Engineer: The target is a nuclear transport factor 2 family protein from Flavobacteriaceae, possibly a single domain of it. What is the site like?

Analyst: It spans helices, strands and loops, mixing hydrophobic side chains with charged ones. All structures and outcomes here come from computational predictions, not measurements.

Engineer: The target sequence is: MTKINIQADCNNAPKKEFLKDFNIAFASADTDFLLNHVDENIQWTIYGDKKIEGKKHFEKAILEMKNYVADEMNIFTIITHGVEAAVNGSMKIKDSIYNFCDIYQFKSLGVKPLQKCILMLSKKIRP

The starting nanobody is: QVQLQESGGGLVQAGGSLRLSCAASGNFGSGYSTGWYRQAPGKEREFVAAILLLGITNYADSVKGRFTISRDNAKNTVYLQMNSLKPEDTAVYYCASGTTEYWGQGTQVTVSS

This is the structural model for those sequences.
Amino acid sequence: MTKINIQADCNNAPKKEFLKDFNIAFASADTDFLLNHVDENIQWTIYGDKKIEGKKHFEKAILEMKNYVADEMNIFTIITHGVEAAVNGSMKIKDSIYNFCDIYQFKSLGVKPLQKCILMLSKKIRP
Amino acid sequence: QVQLQESGGGLVQAGGSLRLSCAASGNFGSGYSTGWYRQAPGKEREFVAAILLLGITNYADSVKGRFTISRDNAKNTVYLQMNSLKPEDTAVYYCASGTTEYWGQGTQVTVSS
């Protein structure tokens, strides 16, 4: 089971609550939740790695990762403005800690679906 | 479709090192994750190491600390650096993509005592 620590204050903001839930779903490999909350034209850019375009390719990518549940996830800050948002935090997967700062874009002023996710990941390996 | 080609195998003395390569071609290479598996004569194919999106890596306990998997996206290639090799590491090494949807033909690694 993933240990979840939320430092961010969601202030009853629906987009902040959604982004919290989306990141928890990612850490716990809840692929159904992830798939049901992204647009057909989702763009997932992972700097230094790959760019994934379209829901079909997004599905393949997350299914390839489904067995890698995080032991721990920390969400430090969630910021929203208009259709854009940012979340930073950290995850522990296997023997490594991954720090992240993600930029999100929603398709509309509503909560979902996500249209873009731009990940800035910094891997931190501890002996 | 997707073609995977292993290289870098060979004969090495115990304690030595080898670096295997898995080059992918075709439809953006081999998907979003790549793994190494090995099969010794008379045994079932076993997991060795994998590298996923975000640089997430996983190793079999038997190779942890001795083997390192890495990826060069510009070359569409995944590497397996094998150090401190033991006779027990003797096997045909295969790379596989995705959830093992695509496989290479294998490269022989032989570790002599």
């Amino acid at each position: 089971m993933t240990k979840i620590n939320i430092q961010a204050d969601c202030n009853n903001a629906p987009k902040k609550e959604f982004l919290k839930d989306f990141n928890i779903a990612f850490a716990s490999a809840d692929t159904d939740f992830l798939l049901n909350h992204v647009d057909e034209n989702i763009q997932w850019t992972i700097y230094g790695d790959k760019k994934i375009e379209g829901k079909k390719h997004f599905e393949k990518a997350i299914l390839e990762m489904k067995n890698y549940v995080a032991d721990e996830m920390n969400i430090f800050t969630i910021i929203t403005h208009g259709v854009e948002a940012a979340v930073n935090g950290s995850m522990k997967i296997k023997d490594s800690i991954y720090n992240f700062c993600d930029i999100y874009q929603f398709k509309s002023l509503g909560v979902k679906p996500l249209q873009k996710c731009i990940l800035m990941l910094s891997k931190k390996i501890r002996p | 479709q997707v073609q995977l080609q292993e290289s870098g195998g060979g004969l090495v003395q115990a304690g030595g090192s080898l670096r295997l390569s898995c080059a992918a071609s075709g439809n953006f290479g081999s998907g979003y994750s790549t793994g190494w598996y090995r099969q010794a004569p008379g045994k079932e194919r076993e997991f060795v190491a994998a590298i996923l999106l975000l640089g997430i890596t996983n190793y079999a306990d038997s190779v942890k600390g001795r083997f390192t998997i890495s990826r060069d996206n510009a070359k569409n290639t995944v590497y397996l650096q094998m150090n401190s090799l033991k006779p027990e590491d003797t096997a045909v090494y295969y790379c596989a993509s995705g959830t093992t949807e695509y496989w290479g033909q294998g490269t022989q690694v032989t570790v002599s005592s």

How do they meet?

Analyst: Numbering runs sequentially along each chain, without an antibody scheme. In the binder's CDR1, Tyr32 and Ser33 meet target Glu64. In CDR2, Leu52, Leu53, Leu54 and Ile56 cover a patch including target Ile46, Met65 and Ile93. Framework Lys64 and Arg71 form salt bridges with target Asp95 and Asp49, respectively. Each candidate is compared with the reference, the best design so far.

Engineer: Does Tyr32→Trp with Glu101→Val gain or lose affinity?

Analyst: It is predicted to lose a great deal. Binder Tyr32 lies against target Lys50, Ile52, Lys60, Ala61 and Glu64, while CDR3's Glu101 only grazes Lys60. The candidate cannot be placed reliably, so neither edit can be singled out.

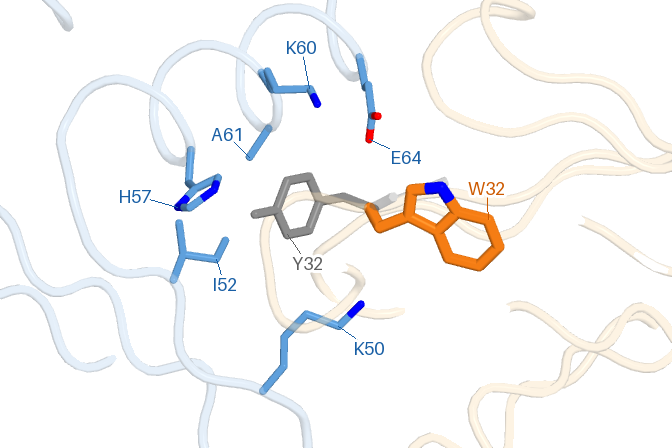
Tyr32→Trp near target Ile52, Lys60 and Glu64, with the old side chain gray, the new one orange and target residues blue. Dashes in these pictures mark polar contacts in a single prediction; the description keeps to bonds found in a majority of the models.

Engineer: Is Ile56→Ala favourable or unfavourable for binding?

Analyst: Strongly unfavourable, as modelled. Binder Ile56 rests against target Ile93 and Tyr98, and with alanine no dependable binding arrangement emerges. A methyl group is probably too short to fill that hydrophobic space.

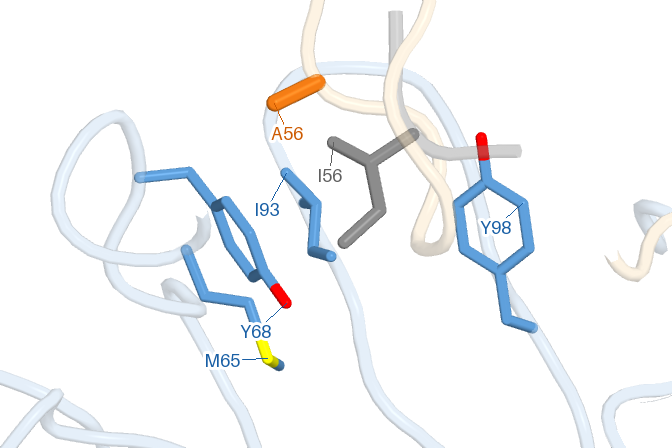
Ile56→Ala beside target Ile93 and Tyr98.

Engineer: Ser33→His with Leu54→Thr: keep or toss?

Analyst: Toss; predicted binding worsens sharply. Binder Ser33 hydrogen-bonds to target Glu64, and binder Leu54 sits among target Phe26, Ile46, Met65, Leu119 and Leu121. Bulk at the first position or a polar, branched residue at the second could interfere, but the candidate's placement is too uncertain to tell.

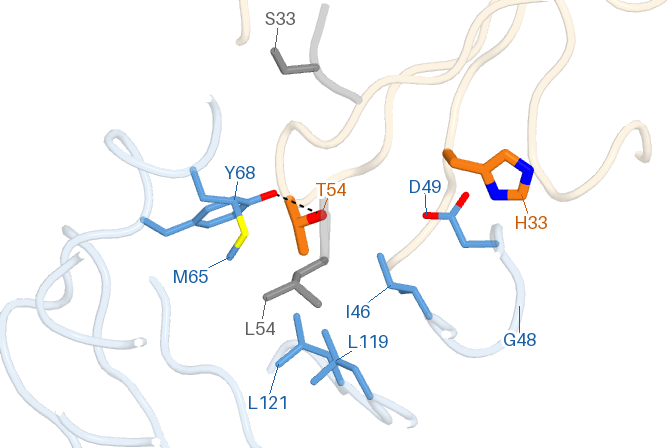
Leu54→Thr and Ser33→His with target Ile46, Asp49, Met65 and Tyr68.

Engineer: Up, down or flat: what do Tyr32→Gly and Ser33→Arg do to binding?

Analyst: Down, in the prediction. Glycine gives up the tyrosine's broad packing. Arginine keeps the backbone hydrogen bond to target Glu64 but loses serine's side-chain bond, and forms no salt bridge despite its charge. The bridge from binder Lys64 to target Asp95 also disappears. Either edit could be responsible.

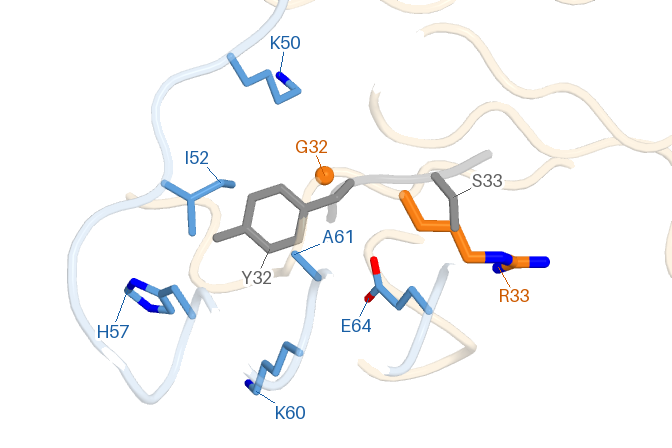
Tyr32→Gly and Ser33→Arg near target Lys50, Lys60 and Glu64.

Engineer: True or false: Gly31→Val would outperform the reference.

Analyst: True, it is expected to bind better, and it becomes the reference. Both residues at this CDR1 position only brush target Lys50, Lys60 and Glu64, so direct contact doesn't explain the gain. Neighbouring binder Ser30 gains a backbone hydrogen bond to target Lys60, suggesting that replacing flexible glycine helps shape the loop.

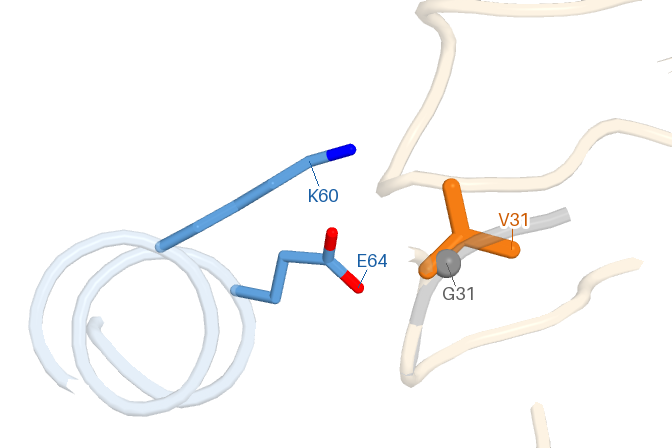
Gly31→Val beside target Lys60 and Glu64.

Engineer: Does Asn58→Pro raise binding?

Analyst: It doesn't; it lowers computed binding. In CDR2, Asn58 touches target Tyr68 and Lys94, while proline retains only Tyr68. Binder Ser33 also loses its side-chain bond to target Glu64. Proline's rigid backbone may shift how the binder sits.

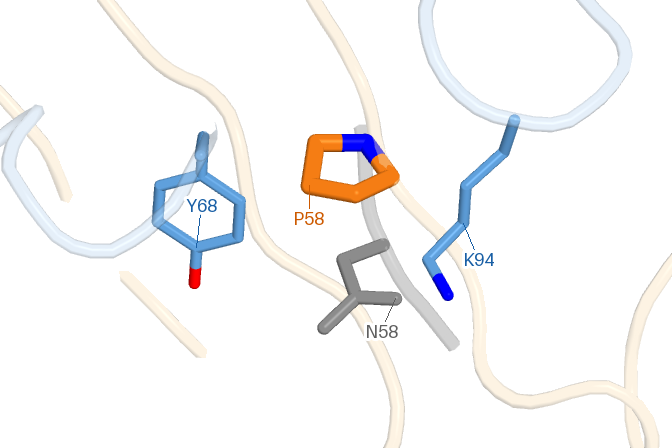
Asn58→Pro with target Tyr68 and Lys94.

Engineer: Is affinity gained or lost with Thr57→Tyr?

Analyst: Lost, by prediction. CDR2's Thr57 makes only faint contact, whereas tyrosine hydrogen-bonds to target Lys124 and, through the backbone, to target Tyr98. However, binder Ser33 again loses its side-chain bond to target Glu64, so local gains may carry a cost elsewhere.

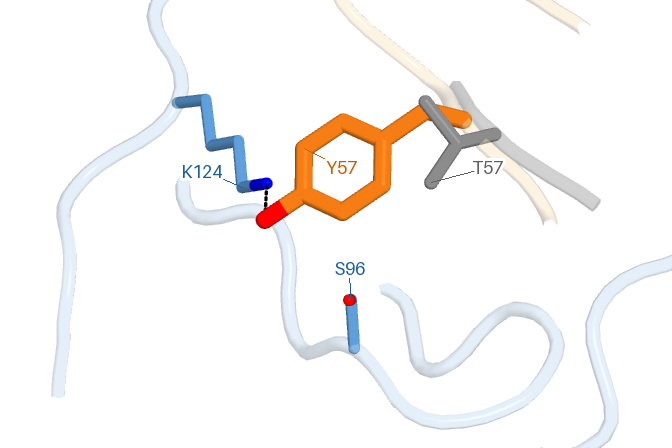
Thr57→Tyr near target Ser96 and Lys124.

Engineer: State whether Ser33→Asn is favourable or unfavourable.

Analyst: Unfavourable for modelled binding. The residue keeps its backbone bond to target Glu64, but its side chain now bonds to that glutamate's backbone instead of its carboxylate. A short hydroxyl seems better suited to meeting the charged group.

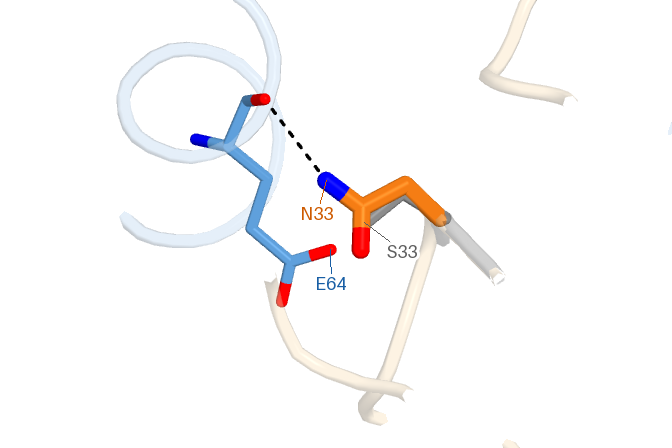
Ser33→Asn beside target Glu64.

Engineer: Keep or toss Ser33→Val with Leu54→Phe?

Analyst: Toss; binding is predicted to worsen. Valine touches target Glu64, Met65 and Tyr68 but has no hydroxyl for the carboxylate. Phenylalanine keeps target Ile46 while trading Phe26 for Ser122. The two effects cannot be separated.

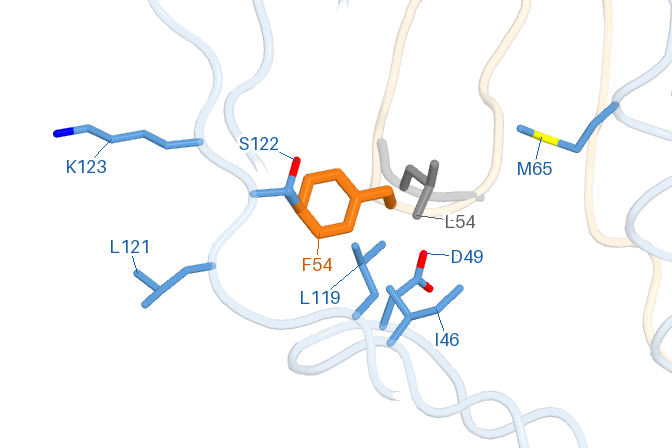
Leu54→Phe among target Ile46, Asp49 and Ser122.

Engineer: Does Val31→Thr send binding up, down or leave it flat?

Analyst: Flat, as computed, so valine stays. The similarly shaped threonine makes the same glancing contacts with target Lys50, Lys60 and Glu64. That fits a position where loop shape matters more than polarity.

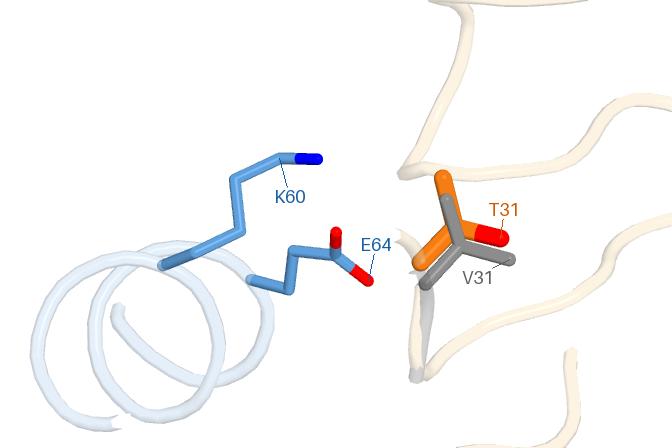
Val31→Thr near target Lys60 and Glu64.

Engineer: True or false: Leu52→Ala, Leu54→Ala and Thr99→Asn together would beat the reference.

Analyst: False; the prediction is roughly a tie, and the reference stands. Binder Ala52 still touches target Met65 and Tyr68. Binder Ala54 keeps the backbone bond to target Asp49, and meets Leu121 instead of Phe26 and Ile46. CDR3 position 99 stays peripheral. Leucine's full bulk appears dispensable at both positions, at least in this combination.

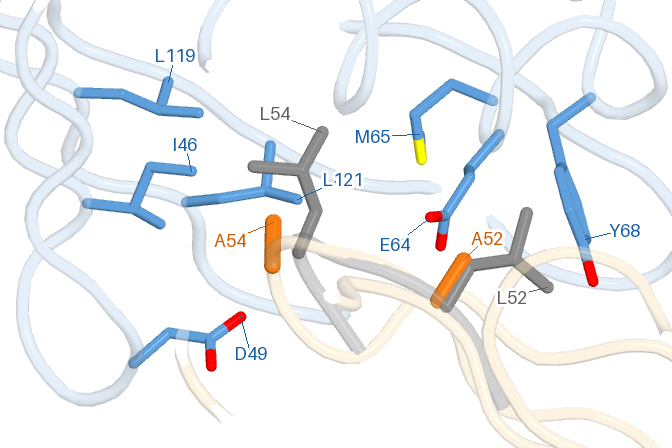
Leu54→Ala and Leu52→Ala with target Asp49, Met65, Tyr68 and Leu121.

Engineer: Say whether Ser30→Asp, Asn58→Asp and Thr100→Gly raise binding.

Analyst: They do in the prediction, and all three enter the reference. Binder Asp58 keeps asparagine's packing while adding a salt bridge to target Lys94 and a hydrogen bond to target Tyr68. CDR1's Asp30 adds a hydrogen bond to target His57. CDR3 position 100 has no lasting contact before or after. Acidic groups plausibly suit these lysine-bearing surfaces, though no edit is isolated.

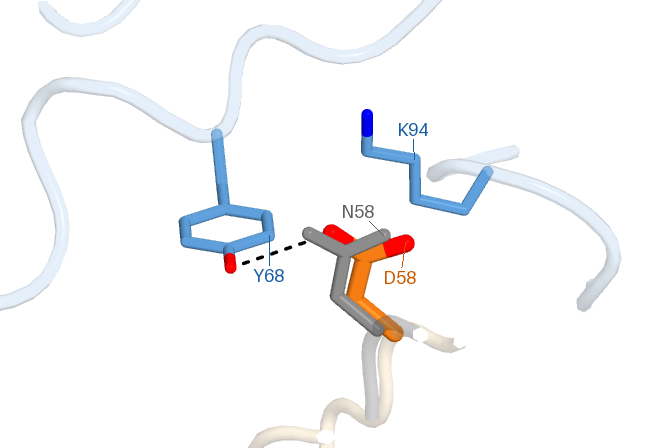
Asn58→Asp beside target Tyr68 and Lys94.

Engineer: Does a candidate with Phe28→His, Asp30→Asn and Gly55→His gain or lose affinity?

Analyst: Neither, as modelled, so the reference stays. CDR1 position 28 loses only a marginal contact with target Lys50, and binder Asn30 preserves the bonds to target His57 and Lys60. CDR2's His55 bonds to the backbone of target Gly48 and leans on Asp49, with no evident net benefit.

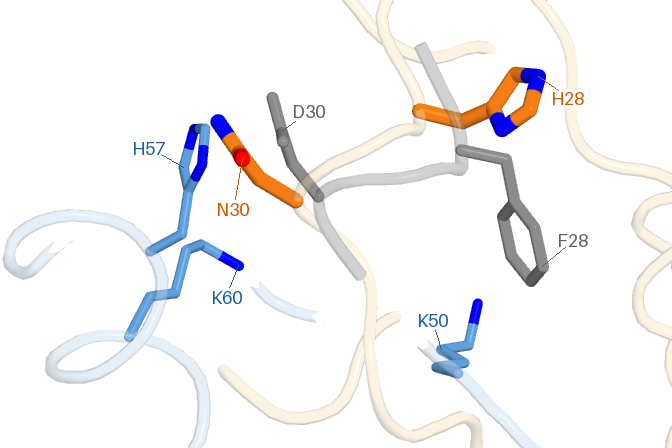
Asp30→Asn and Phe28→His near target Lys50, His57 and Lys60.

Engineer: Are Asp30→Asn, Val31→Leu and Gly98→Ser together favourable or unfavourable?

Analyst: Unfavourable for predicted binding. Binder Asn30 now loses the bonds to target His57 and Lys60, binder Leu31 remains at the margin, and CDR3's Ser98 bonds to the backbone of target Glu64. Since Asn30 holds its bonds in the previous candidate, the accompanying edits may be displacing CDR1.

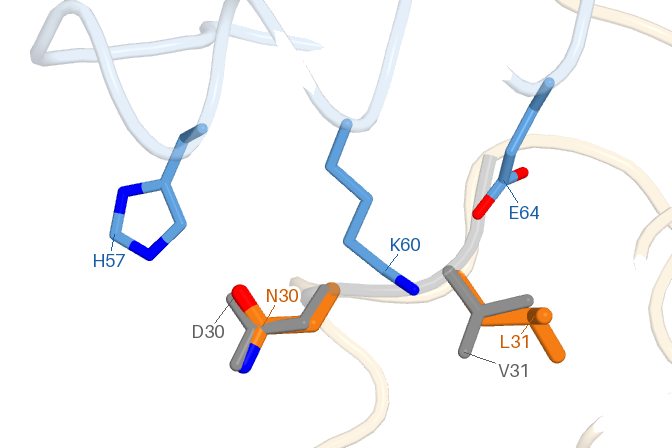
Asp30→Asn and Val31→Leu with target His57, Lys60 and Glu64.

Engineer: Leu54→Val: keep or toss?

Analyst: Toss; computed binding worsens. Valine retains target Ile46 and the backbone bond to Asp49, and adds contact with target Ser122, but no longer reaches Phe26. Size alone is an unlikely explanation, because alanine is tolerated in combination. Branching next to the backbone may fit poorly here.

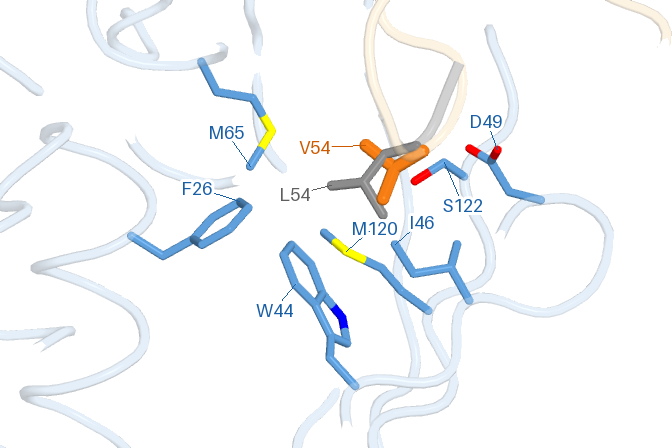
Leu54→Val among target Phe26, Ile46, Asp49 and Ser122.

Engineer: Up, down or flat for Asp30→Tyr, Tyr32→Trp and Leu52→Phe?

Analyst: Far down, by prediction. Binder Tyr30 rests on target His57 without aspartate's hydrogen bonds, binder Trp32 loses target Glu64, and binder Phe52 keeps target Tyr68 but loses Met65. The larger rings may prevent close seating, though their individual shares are unknown.

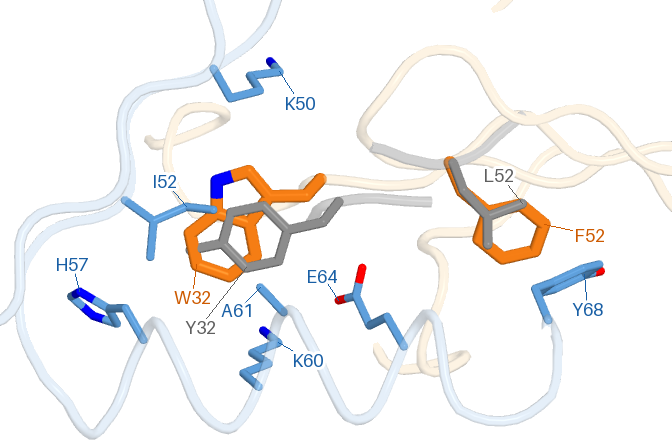
Tyr32→Trp and Leu52→Phe near target His57, Lys60, Glu64 and Tyr68.

Engineer: True or false: Tyr32→Lys would bind better than the reference.

Analyst: False; it is expected to bind far worse. Lysine still contacts target Ile52, Ala61 and Glu64 but loses the packing against target Lys50 and Lys60. A flexible, positive chain is probably a poor substitute for a flat ring between two lysines.

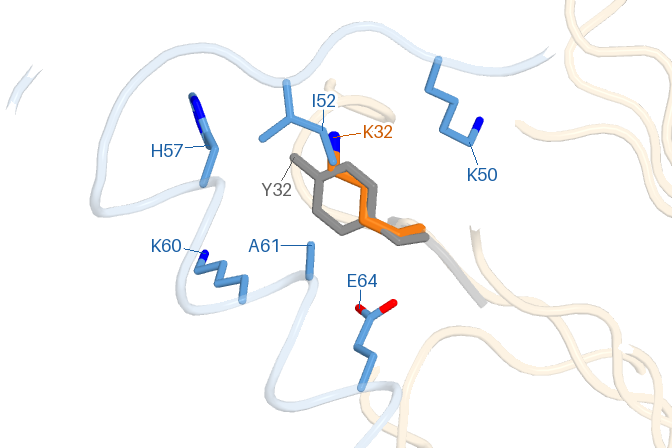
Tyr32→Lys among target Lys50, Ile52, Lys60 and Glu64.

Engineer: Does Ser33→Thr with Thr99→Phe raise binding?

Analyst: It does, as modelled, and this becomes the reference. Binder Thr33 retains a hydroxyl and the bonds to target Glu64, while Phe99 extends CDR3's packing from target Glu64 to Tyr68. Binder Asp30 gains a salt bridge to target Lys60, although binder Tyr32 loses target Lys50 and its backbone bond to Glu64. The added aromatic contact may help, but neither edit is seen alone.

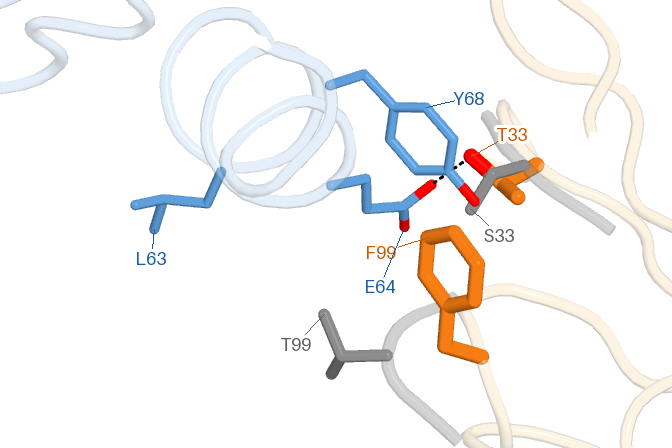
Thr99→Phe and Ser33→Thr beside target Leu63, Glu64 and Tyr68.

Engineer: Do Leu52→Arg and Leu54→Lys gain or lose affinity?

Analyst: They lose heavily in the prediction, which yields no trustworthy complex. Between them, the leucines cover target Phe26, Ile46, Met65 and Tyr68. Burying positive charges on that largely nonpolar surface is probably costly.

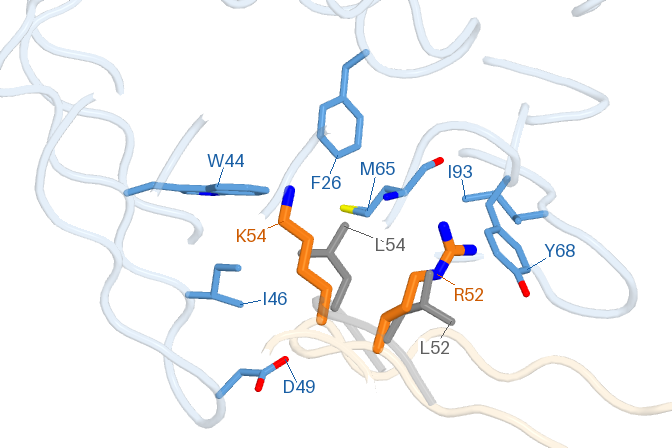
Leu54→Lys and Leu52→Arg laid onto the earlier design's pose, near target Phe26, Ile46, Met65 and Tyr68.

Engineer: Which design is best overall?

Analyst: The one carrying Ser30→Asp, Gly31→Val, Ser33→Thr, Asn58→Asp, Thr99→Phe and Thr100→Gly. It is predicted to bind far better than the start, with a confidently modelled interface.

Its sequence is: QVQLQESGGGLVQAGGSLRLSCAASGNFGDVYTTGWYRQAPGKEREFVAAILLLGITDYADSVKGRFTISRDNAKNTVYLQMNSLKPEDTAVYYCASGFGEYWGQGTQVTVSS

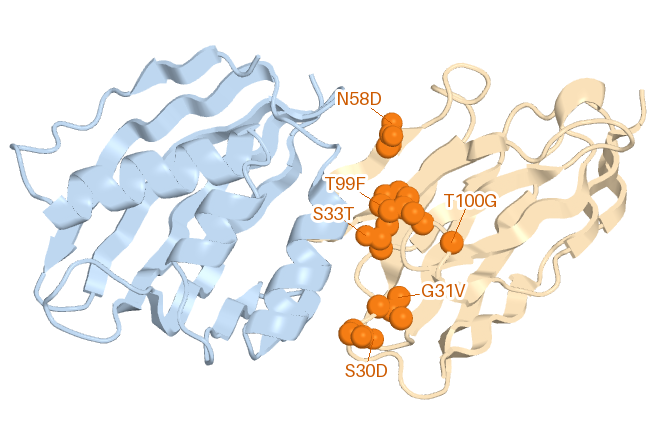
The whole final complex, with the target pale blue, the binder pale orange and side chains that differ from the start as orange spheres.

Engineer: What does this target want from a binder?

Analyst: The predictions favour a hydrophobic centre with well-matched polar contacts around it. Single edits support tyrosine at binder position 32, against target Ile52, Lys60 and Ala61, and isoleucine at 56, against target Ile93 and Tyr98. Position 33 does best with a small hydroxyl side chain for target Glu64, and 31 with valine or threonine. Binder positions 52 and 54 suit leucine, with alanine tolerated in one combination. Binder Leu53 and the framework salt bridges also contribute contacts, though no edit probes them directly.

With less certainty, because the edits come in groups, the predictions favour aspartates at binder positions 30 and 58, facing target Lys60 and Lys94, and phenylalanine at 99, against target Tyr68. On the binder, they argue against replacing Tyr32, trimming Ile56, removing the hydroxyl at 33, valine at 54, tyrosine at 57, proline at 58, and paired positive charges at 52 and 54.